The target was the bacterial glycine cleavage system H protein.

Target sequence: MKYTEEHEWLLPDGDDLITVGITSHAAEQLGDVVFVELPEVGTEVSKDDEIVVIESVKAASDILAPLDGEIVEVNEALVDNPGKINDDPQGDAWFFKIKPADLSPMDDYMDDAGYKAFIS

Starting nanobody, numbered sequentially along its chain: QVQLQESGGGLVQPGGSLRLSCAASGFTSSRVLLSWVRQAPGEGREWVSYIYDGVGYIYYADSVKGRFTIARDNVKNTLYLLMDSLKSDDTAVYYCARIRFYRSPSGRLEAEVVWGQGTQVTVSS

Predicted structure:
């Protein structure tokens, strides 16, 4: 599993897919999530495109595309139940799956030890 | 420029009722979330209830469900909290808060938060 400085977790899915969500640290910083806007399946994205909107009782955040690719799946359950993000951010509350054009950018992201050092 | 002013707190017996008001001044032009937050002595802040106009969402904490009602008067620009069946555990300072979501000129999603000064609610026999 890899992590970004924007507090995203990135899980390779064996078939060239990456599952993306936010860390427990990010979910705690946001507070209760009240609204989520997810991208449309089939959307082509470039790294750093703003593709998910999260709004909470005290903050708002964009999720940025971690790499170039195509959005192939979104977790529609989050639209009806945004609070799942606070309940299980690194499990059931994944946001989208992306099929990247090139996996090599994953090498530049943090591993678990690197991320723990980054947020400490 | 938004300013929030709470009123309606006071001393009440268990089982009693109060209506808190939060008057806003200034302009509202976009999606906003309005909330009531309480803080008891020695405790952290608890989000009691909130209303989000952008999606029509209303929330109540489990501790107040069925007893408290949040309402907004858009003509008077006032947020209310109707509190029924008050218990000693409801004793706290009650704050209203307003959060406005917008994109800055740089394109980043931002949240502007404004807090009121608070009003004391004391539930005592």
């Amino acid at each position: 599993m890899k992590y970004t400085e924007e507090h995203e977790w990135l899980l390779p899915d064996g078939d060239d897919l990456i599952t993306v969500g936010i860390t427990s640290h990010a979910a705690e910083q946001l507070g209760d999530v009240v609204f989520v806007e997810l991208p449309e399946v089939g959307t082509e994205v470039s790294k750093d495109d703003e593709i998910v909107v999260i709004e909470s009782v005290k903050a708002a955040s964009d999720i940025l595309a971690p790499l170039d690719g195509e959005i192939v799946e979104v977790n529609e359950a989050l639209v009806d139940n945004p609070g799942k993000i606070n309940d299980d951010p690194q499990g059931d509350a994944w946001f989208f799956k992306i099929k990247p054009a090139d996996l090599s950018p994953m090498d530049d992201y943090m591993d678990d030890a690197g991320y723990k050092a980054f947020i400490s | 420029q938004v300013q929030l002013q709470e009123s309606g707190g006071g001393l009440v017996q268990p089982g009693g009722s109060l209506r808190l008001s939060c008057a806003a001044s200034g302009f509202t032009s976009s999606r906003v979330l309005l909330s009531w937050v309480r803080q008891a002595p020695g405790e952290g802040r608890e989000w009691v209830s909130y209303i989000y106009d952008g999606v029509g969402y209303i929330y109540y904490a489990d501790s107040v469900k069925g007893r408290f009602t949040i309402a907004r008067d858009n003509v008077k620009n006032t947020l209310y909290l109707l509190m029924d069946s008050l218990k000693s555990d409801d004793t706290a300072v009650y704050y209203c808060a307003r959060i406005r979501f917008y994109r800055s000129p740089s394109g980043r999603l931002e949240a502007e938060v404004v807090w009121g000064q608070g009003t004391q609610v004391t539930v005592s026999s």

Every structure and binding outcome described here was computed rather than measured.

The first round made the edit R103W in CDR3 of the starting nanobody, the initial template. R103 had formed salt bridges with target E50 and D62. The complex bearing R103W was predicted to be far looser, and the edit was dropped. The variant could not be placed reliably on the target, probably because a bulky, neutral ring was a poor substitute for a flexible cation beside acidic residues.

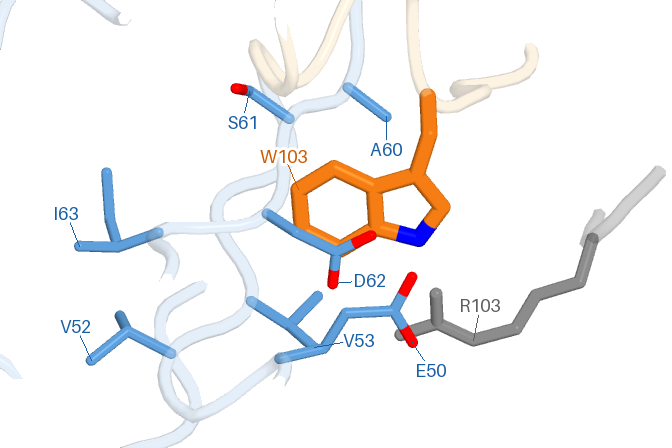
R103W laid onto the template's pose, with the old side chain in gray, the new one in orange and target residues, including E50 and D62, in blue. Only one of the repeated predictions is pictured each time, with dashes for its possible hydrogen bonds; some don't hold up in repeat predictions, and the text doesn't count them.

G54Y put a side chain on a CDR2 position that had made no lasting contact with the target. It yielded a binder expected to grip more firmly, which became the template. The tyrosine rested against target F35, and the gain plausibly came from covering more of that aromatic surface.

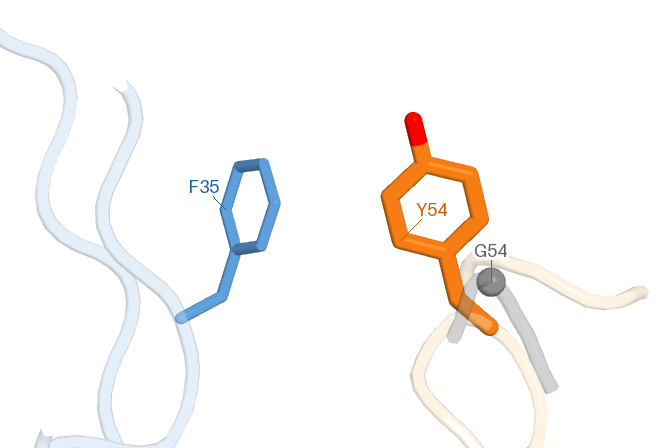
G54Y beside target F35.

I99T changed a CDR3 isoleucine that had lain against target V57 and K58. The model suggested higher affinity than before, and the edit was kept. Threonine still touched V57 and also hydrogen-bonded to its backbone, while binder F101 gained contact with target S56 and binder V113 with target K58. The smaller side chain seemed to satisfy a polar backbone group while letting its neighbours settle against this target loop.

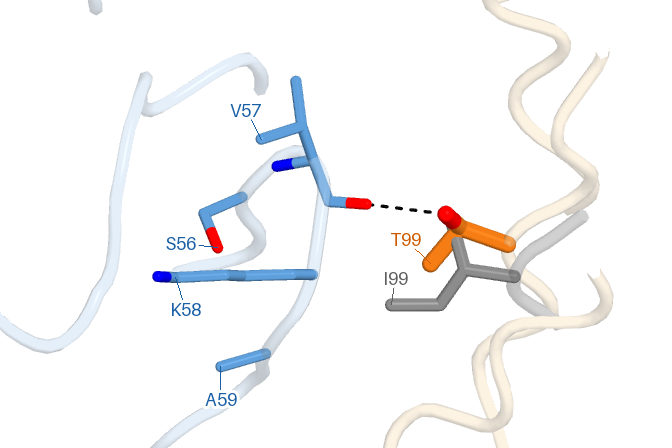
I99T with the target loop from S56 to A59.

L33W enlarged a CDR1 leucine that had nestled against target V34 and V57. The resulting complex was predicted to be much looser, so the template kept its leucine. No dependable binding arrangement emerged. Leucine suited the small nonpolar valines, and the space beside them was probably too tight for an indole ring.

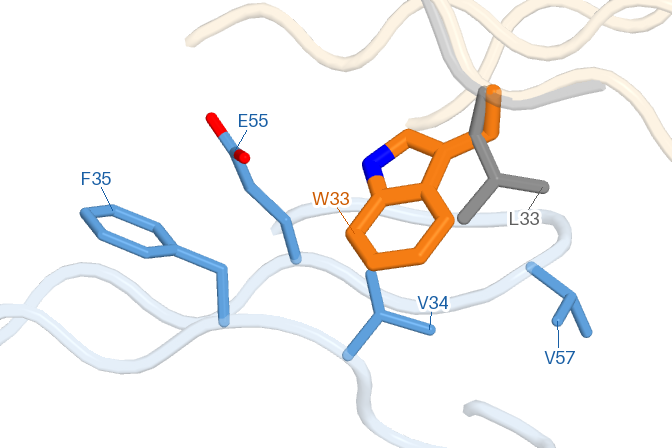
L33W superimposed on the template's pose, near target V34, F35, E55 and V57.

L33P/L109D altered the same leucine together with one in CDR3, which had touched target V53, A60, S61 and D62. The pair yielded a binder predicted to hold on far less firmly, and neither edit was retained. Its position on the target was uncertain. Proline may have distorted CDR1, and aspartate may have been repelled by target D62, but their effects could not be separated.

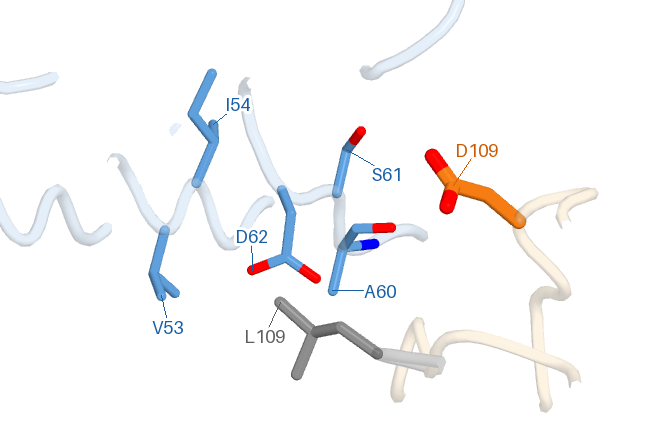
L109D laid onto the template's pose, near target V53, A60, S61 and D62.

V113Y replaced the CDR3 valine that leaned on target K58. Modelled affinity was lower than before, and valine stayed. The tyrosine still met K58, which binder T99 now touched too, but binder Y52 lost target F35 and binder F101 lost target S56. Accommodating the larger ring may have shifted the nanobody at the expense of contacts elsewhere.

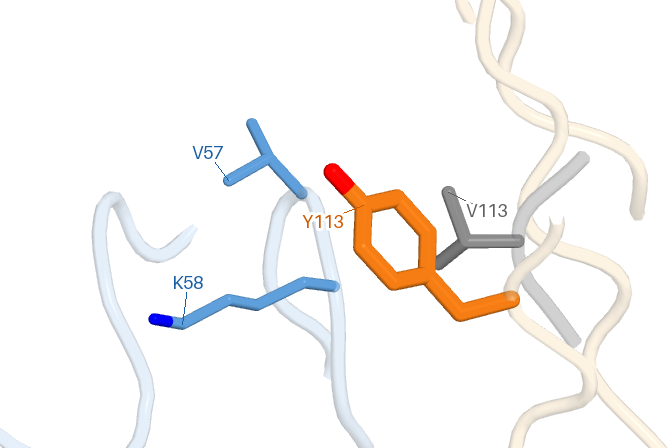
V113Y beside target V57 and K58.

D53L/Y57K changed CDR2, where D53 had lacked a steady target partner and Y57 had rested on target V34. The complex with both edits was predicted to be tighter, and this variant became the template. L53 had no steady partner either, whereas K57 hydrogen-bonded to the backbone of target D80. Binder Y59 now lay against target V34 and bonded to its backbone. These contacts could explain the gain, as could a more positive binder facing an acidic target, but neither edit was tested alone.

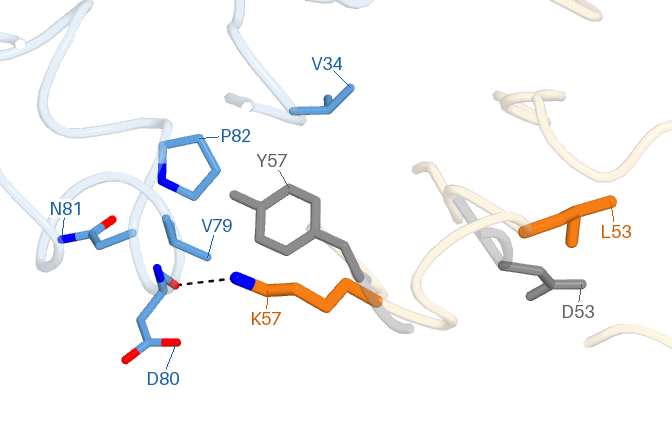
D53L/Y57K with target V34 and the stretch from V79 to P82.

A111S added a hydroxyl to the CDR3 alanine that sat against target A59. It gave a binder expected to grip less firmly and was set aside. Serine kept the A59 contact and hydrogen-bonded to the backbone of target K58, yet binder T99, F101 and V113 lost their packing against target V57, S56 and K58, respectively. The new bond apparently did not repay the disturbed fit around it.

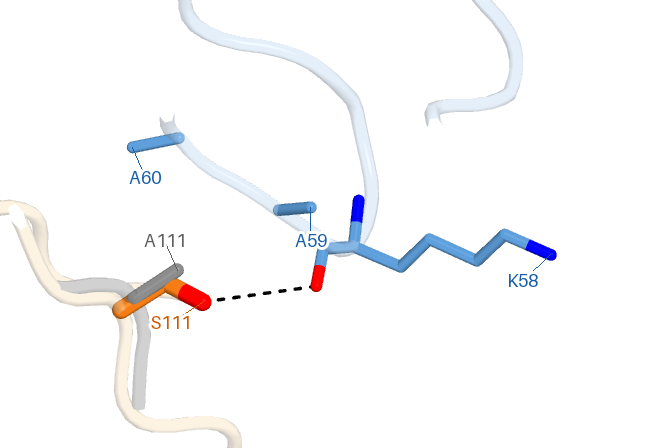
A111S next to target K58, A59 and A60.

G107S edited a CDR3 glycine that had only grazed target E50. The model left affinity about where it was, and the template did not change. Serine made similarly marginal contact, suggesting that this position lay too near the rim for a small side chain to matter.

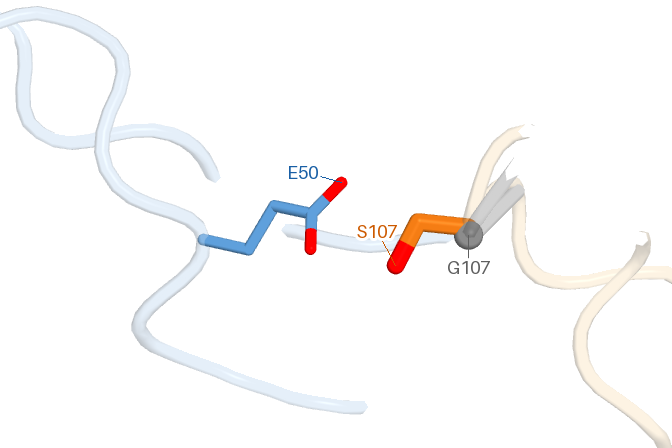
G107S near target E50.

F101I exchanged the CDR3 ring that had covered target E55, S56 and A60 for a branched aliphatic group. The predicted complex was looser than the template's, and phenylalanine was retained. Isoleucine reached E55 and A60 but not S56, so it probably could not span the surface that the flat ring had covered.

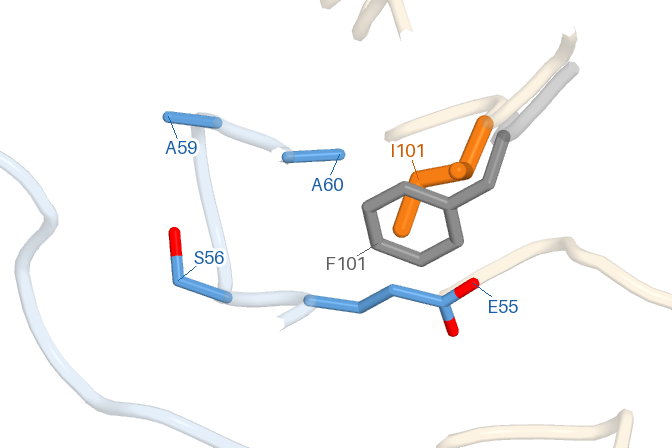
F101I among target E55, S56, A59 and A60.

F101W placed a larger ring at the same site, over target E55, S56 and A60. It yielded a binder computed to grip less firmly than the template, and it was not adopted. Tryptophan preserved those contacts, reached target V34 and hydrogen-bonded to the backbone of target S56 and A59. The contacts did not explain the loss, although strain in fitting the indole was one possibility.

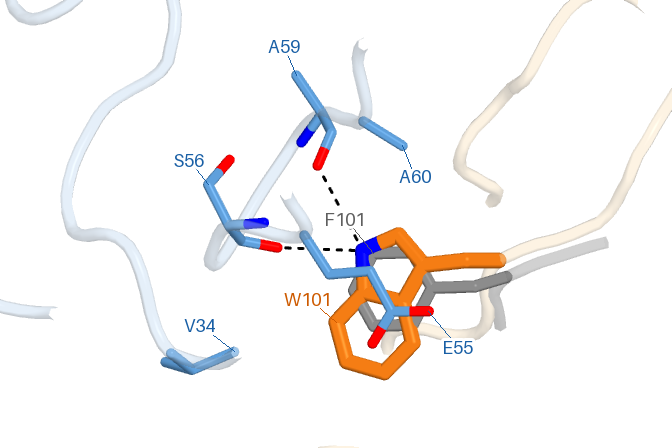
F101W with target V34, E55, S56, A59 and A60.

A111D/V113Y replaced the small CDR3 residues that had touched target A59 and K58, respectively. The model suggested far lower affinity, and both edits were discarded. No trustworthy placement was found for the variant. V113Y alone had been unfavorable on an earlier template, and an aspartate pressed against the target loop may have added to the cost, though its share remained unknown.

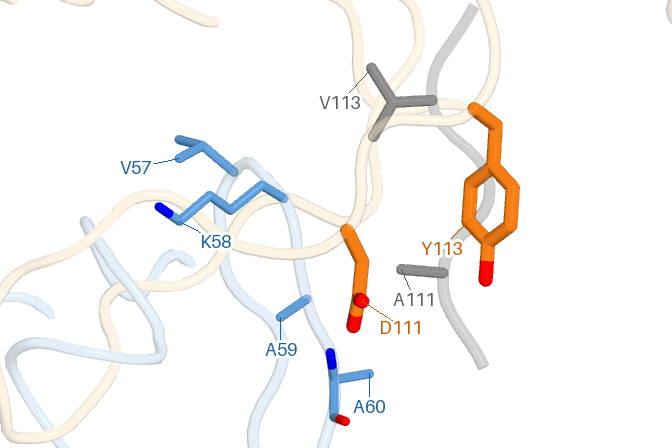
A111D/V113Y superimposed on the template's pose, along target V57 to A60.

A111R put a long, positive side chain where alanine had met target A59. The complex was predicted to be looser, so alanine remained. Arginine lay along target K58 and A59 and hydrogen-bonded to the backbone of V57 and K58. However, binder T99 lost both its hydrogen bond and its packing with target V57, and binder F101 lost target S56. As with serine, a larger residue here seemed to make its own contacts by displacing those of its neighbours.

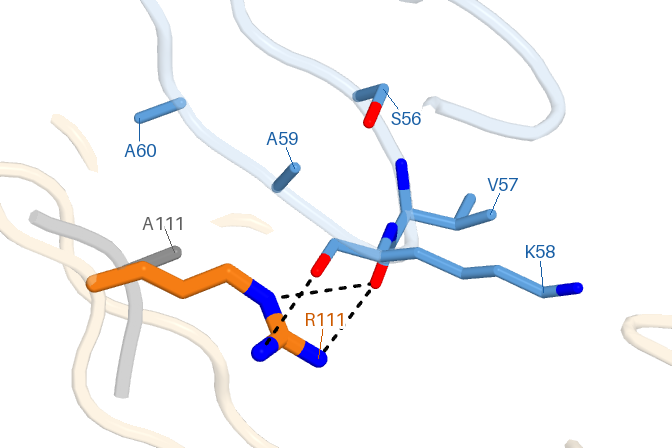
A111R against the target segment from S56 to A60.

F101K introduced a charge in place of the ring lying on target E55, S56 and A60. The resulting binder was expected to grip far less firmly, and the template stood. The prediction settled on no clear binding geometry. Despite the nearby glutamate, a flexible cation apparently could not replace the flat nonpolar face of phenylalanine, which had also outperformed isoleucine and tryptophan.

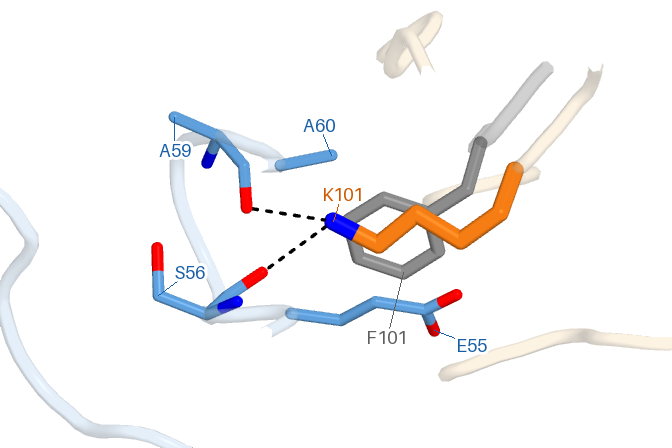
F101K laid onto the template's pose, near target E55, S56, A59 and A60.

L109R changed the CDR3 leucine that contacted target V53, A60, S61 and D62. Modelled affinity stayed roughly level, and leucine was kept. Arginine still lay against V53, A60 and D62 and formed a salt bridge with D62, while binder R103 lost its own bridge to that residue. One arginine seemed to have taken over from the other, with little net benefit.

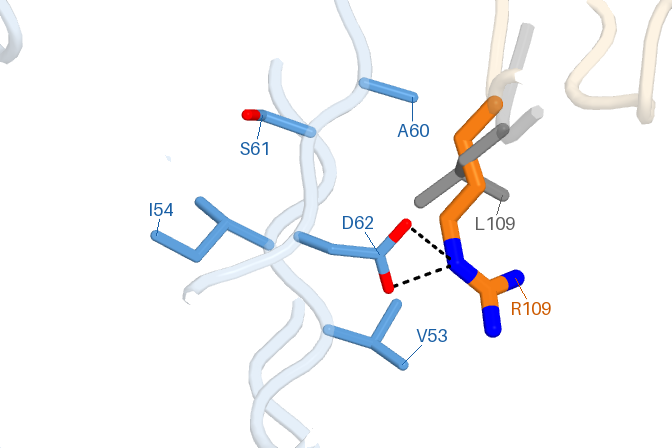
L109R beside target V53, A60, S61 and D62.

R103E reversed the charge of the residue paired with target E50 and D62. The complex bearing it was predicted to be looser, and the edit was rejected. Glutamate found no steady partner. Binder R108 bridged to target D62 instead, binder L109 gave up target S61 and D62 while gaining E55, and binder F101 lost target S56. Charge repulsion probably drove this rearrangement, and the help from R108 may explain why the penalty was milder than with tryptophan.

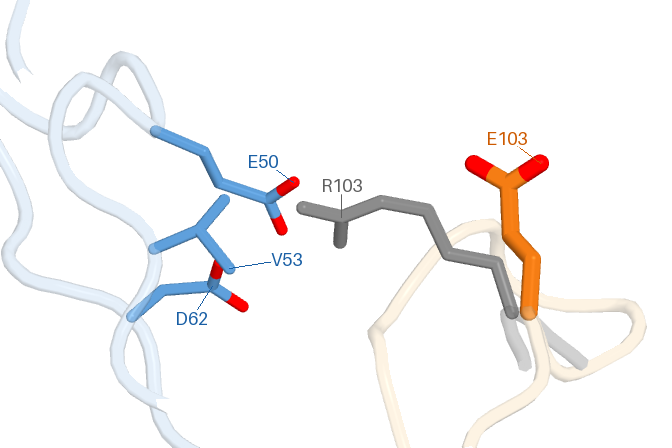
R103E with target E50, V53 and D62.

K57R/T99R altered the CDR2 lysine bonded to the backbone of target D80 and the CDR3 threonine that touched and bonded to target V57. It yielded a binder predicted to grip less firmly, and neither edit was carried forward. Binder R57 bonded to the backbone of target V34 and V79 and touched P82, while binder R99 lay against target V57 and K58 and bonded to their backbone. Binder Y59 lost its hold on target V34, and binder F101 lost target S56. The arginines may have unsettled their neighbours, but the loss could not be assigned to either alone.

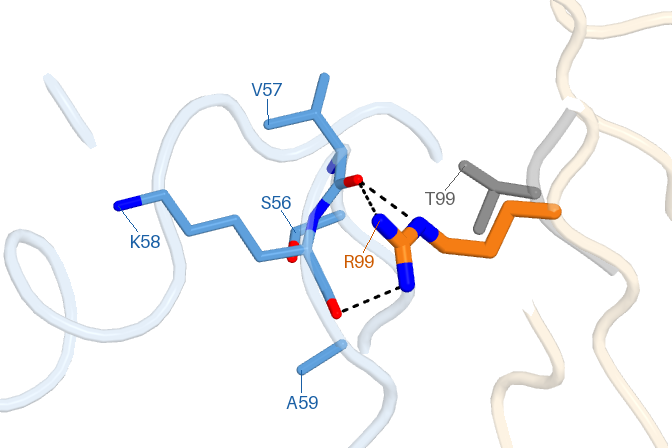
T99R with target S56, V57, K58 and A59.

The best design of the series carried D53L/G54Y/Y57K/I99T. It had a confidently modelled interface and was predicted to bind far better than the starting nanobody.

Its sequence: QVQLQESGGGLVQPGGSLRLSCAASGFTSSRVLLSWVRQAPGEGREWVSYIYLYVGKIYYADSVKGRFTIARDNVKNTLYLLMDSLKSDDTAVYYCARTRFYRSPSGRLEAEVVWGQGTQVTVSS

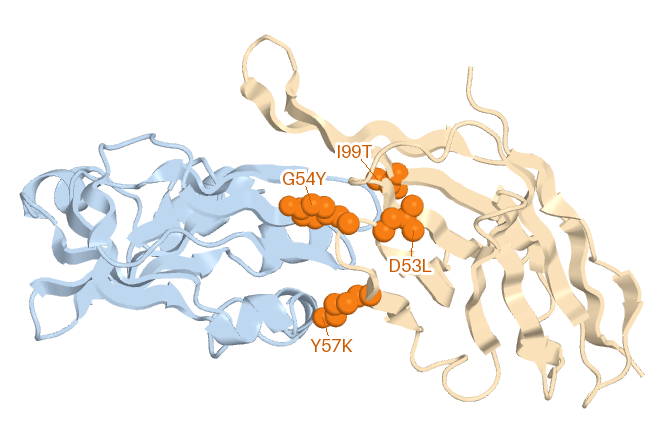
The whole final complex, with the target in pale blue, the binder in pale orange and the side chains that differ from the start as orange spheres.

Taken together, the predictions favored a binder that covered target V34, F35 and V57 with well-fitted nonpolar and aromatic side chains. Binder L33, W47, Y50, Y52, Y54, V55 and Y59 supplied that surface, with tyrosine preferred to glycine at 54 and leucine to tryptophan at 33. Around it, binder R31 and Y52 engaged target E55 and binder Y50 engaged target D32, although these positions were never varied. Lysine at binder position 57, favored jointly with leucine at 53, reached the backbone of target D80.

Along target residues 55 to 60, the predictions favored a close fit from CDR3: a small hydrogen-bonding threonine at 99, phenylalanine at 101, alanine at 111 and a compact valine at 113. Target E50 and D62 were best met by arginine at binder position 103. There was more latitude at binder position 107, which accepted glycine or serine, and at 109, which accepted leucine or arginine.

The predictions disfavored bulky rings at binder positions 33, 103 and 113, a negative charge at 103, and every replacement tried at 101 and 111. Added hydrogen bonds were a poor guide by themselves: they accompanied higher predicted affinity when the surrounding contacts grew as well, and lower predicted affinity when neighbouring residues lost their hold.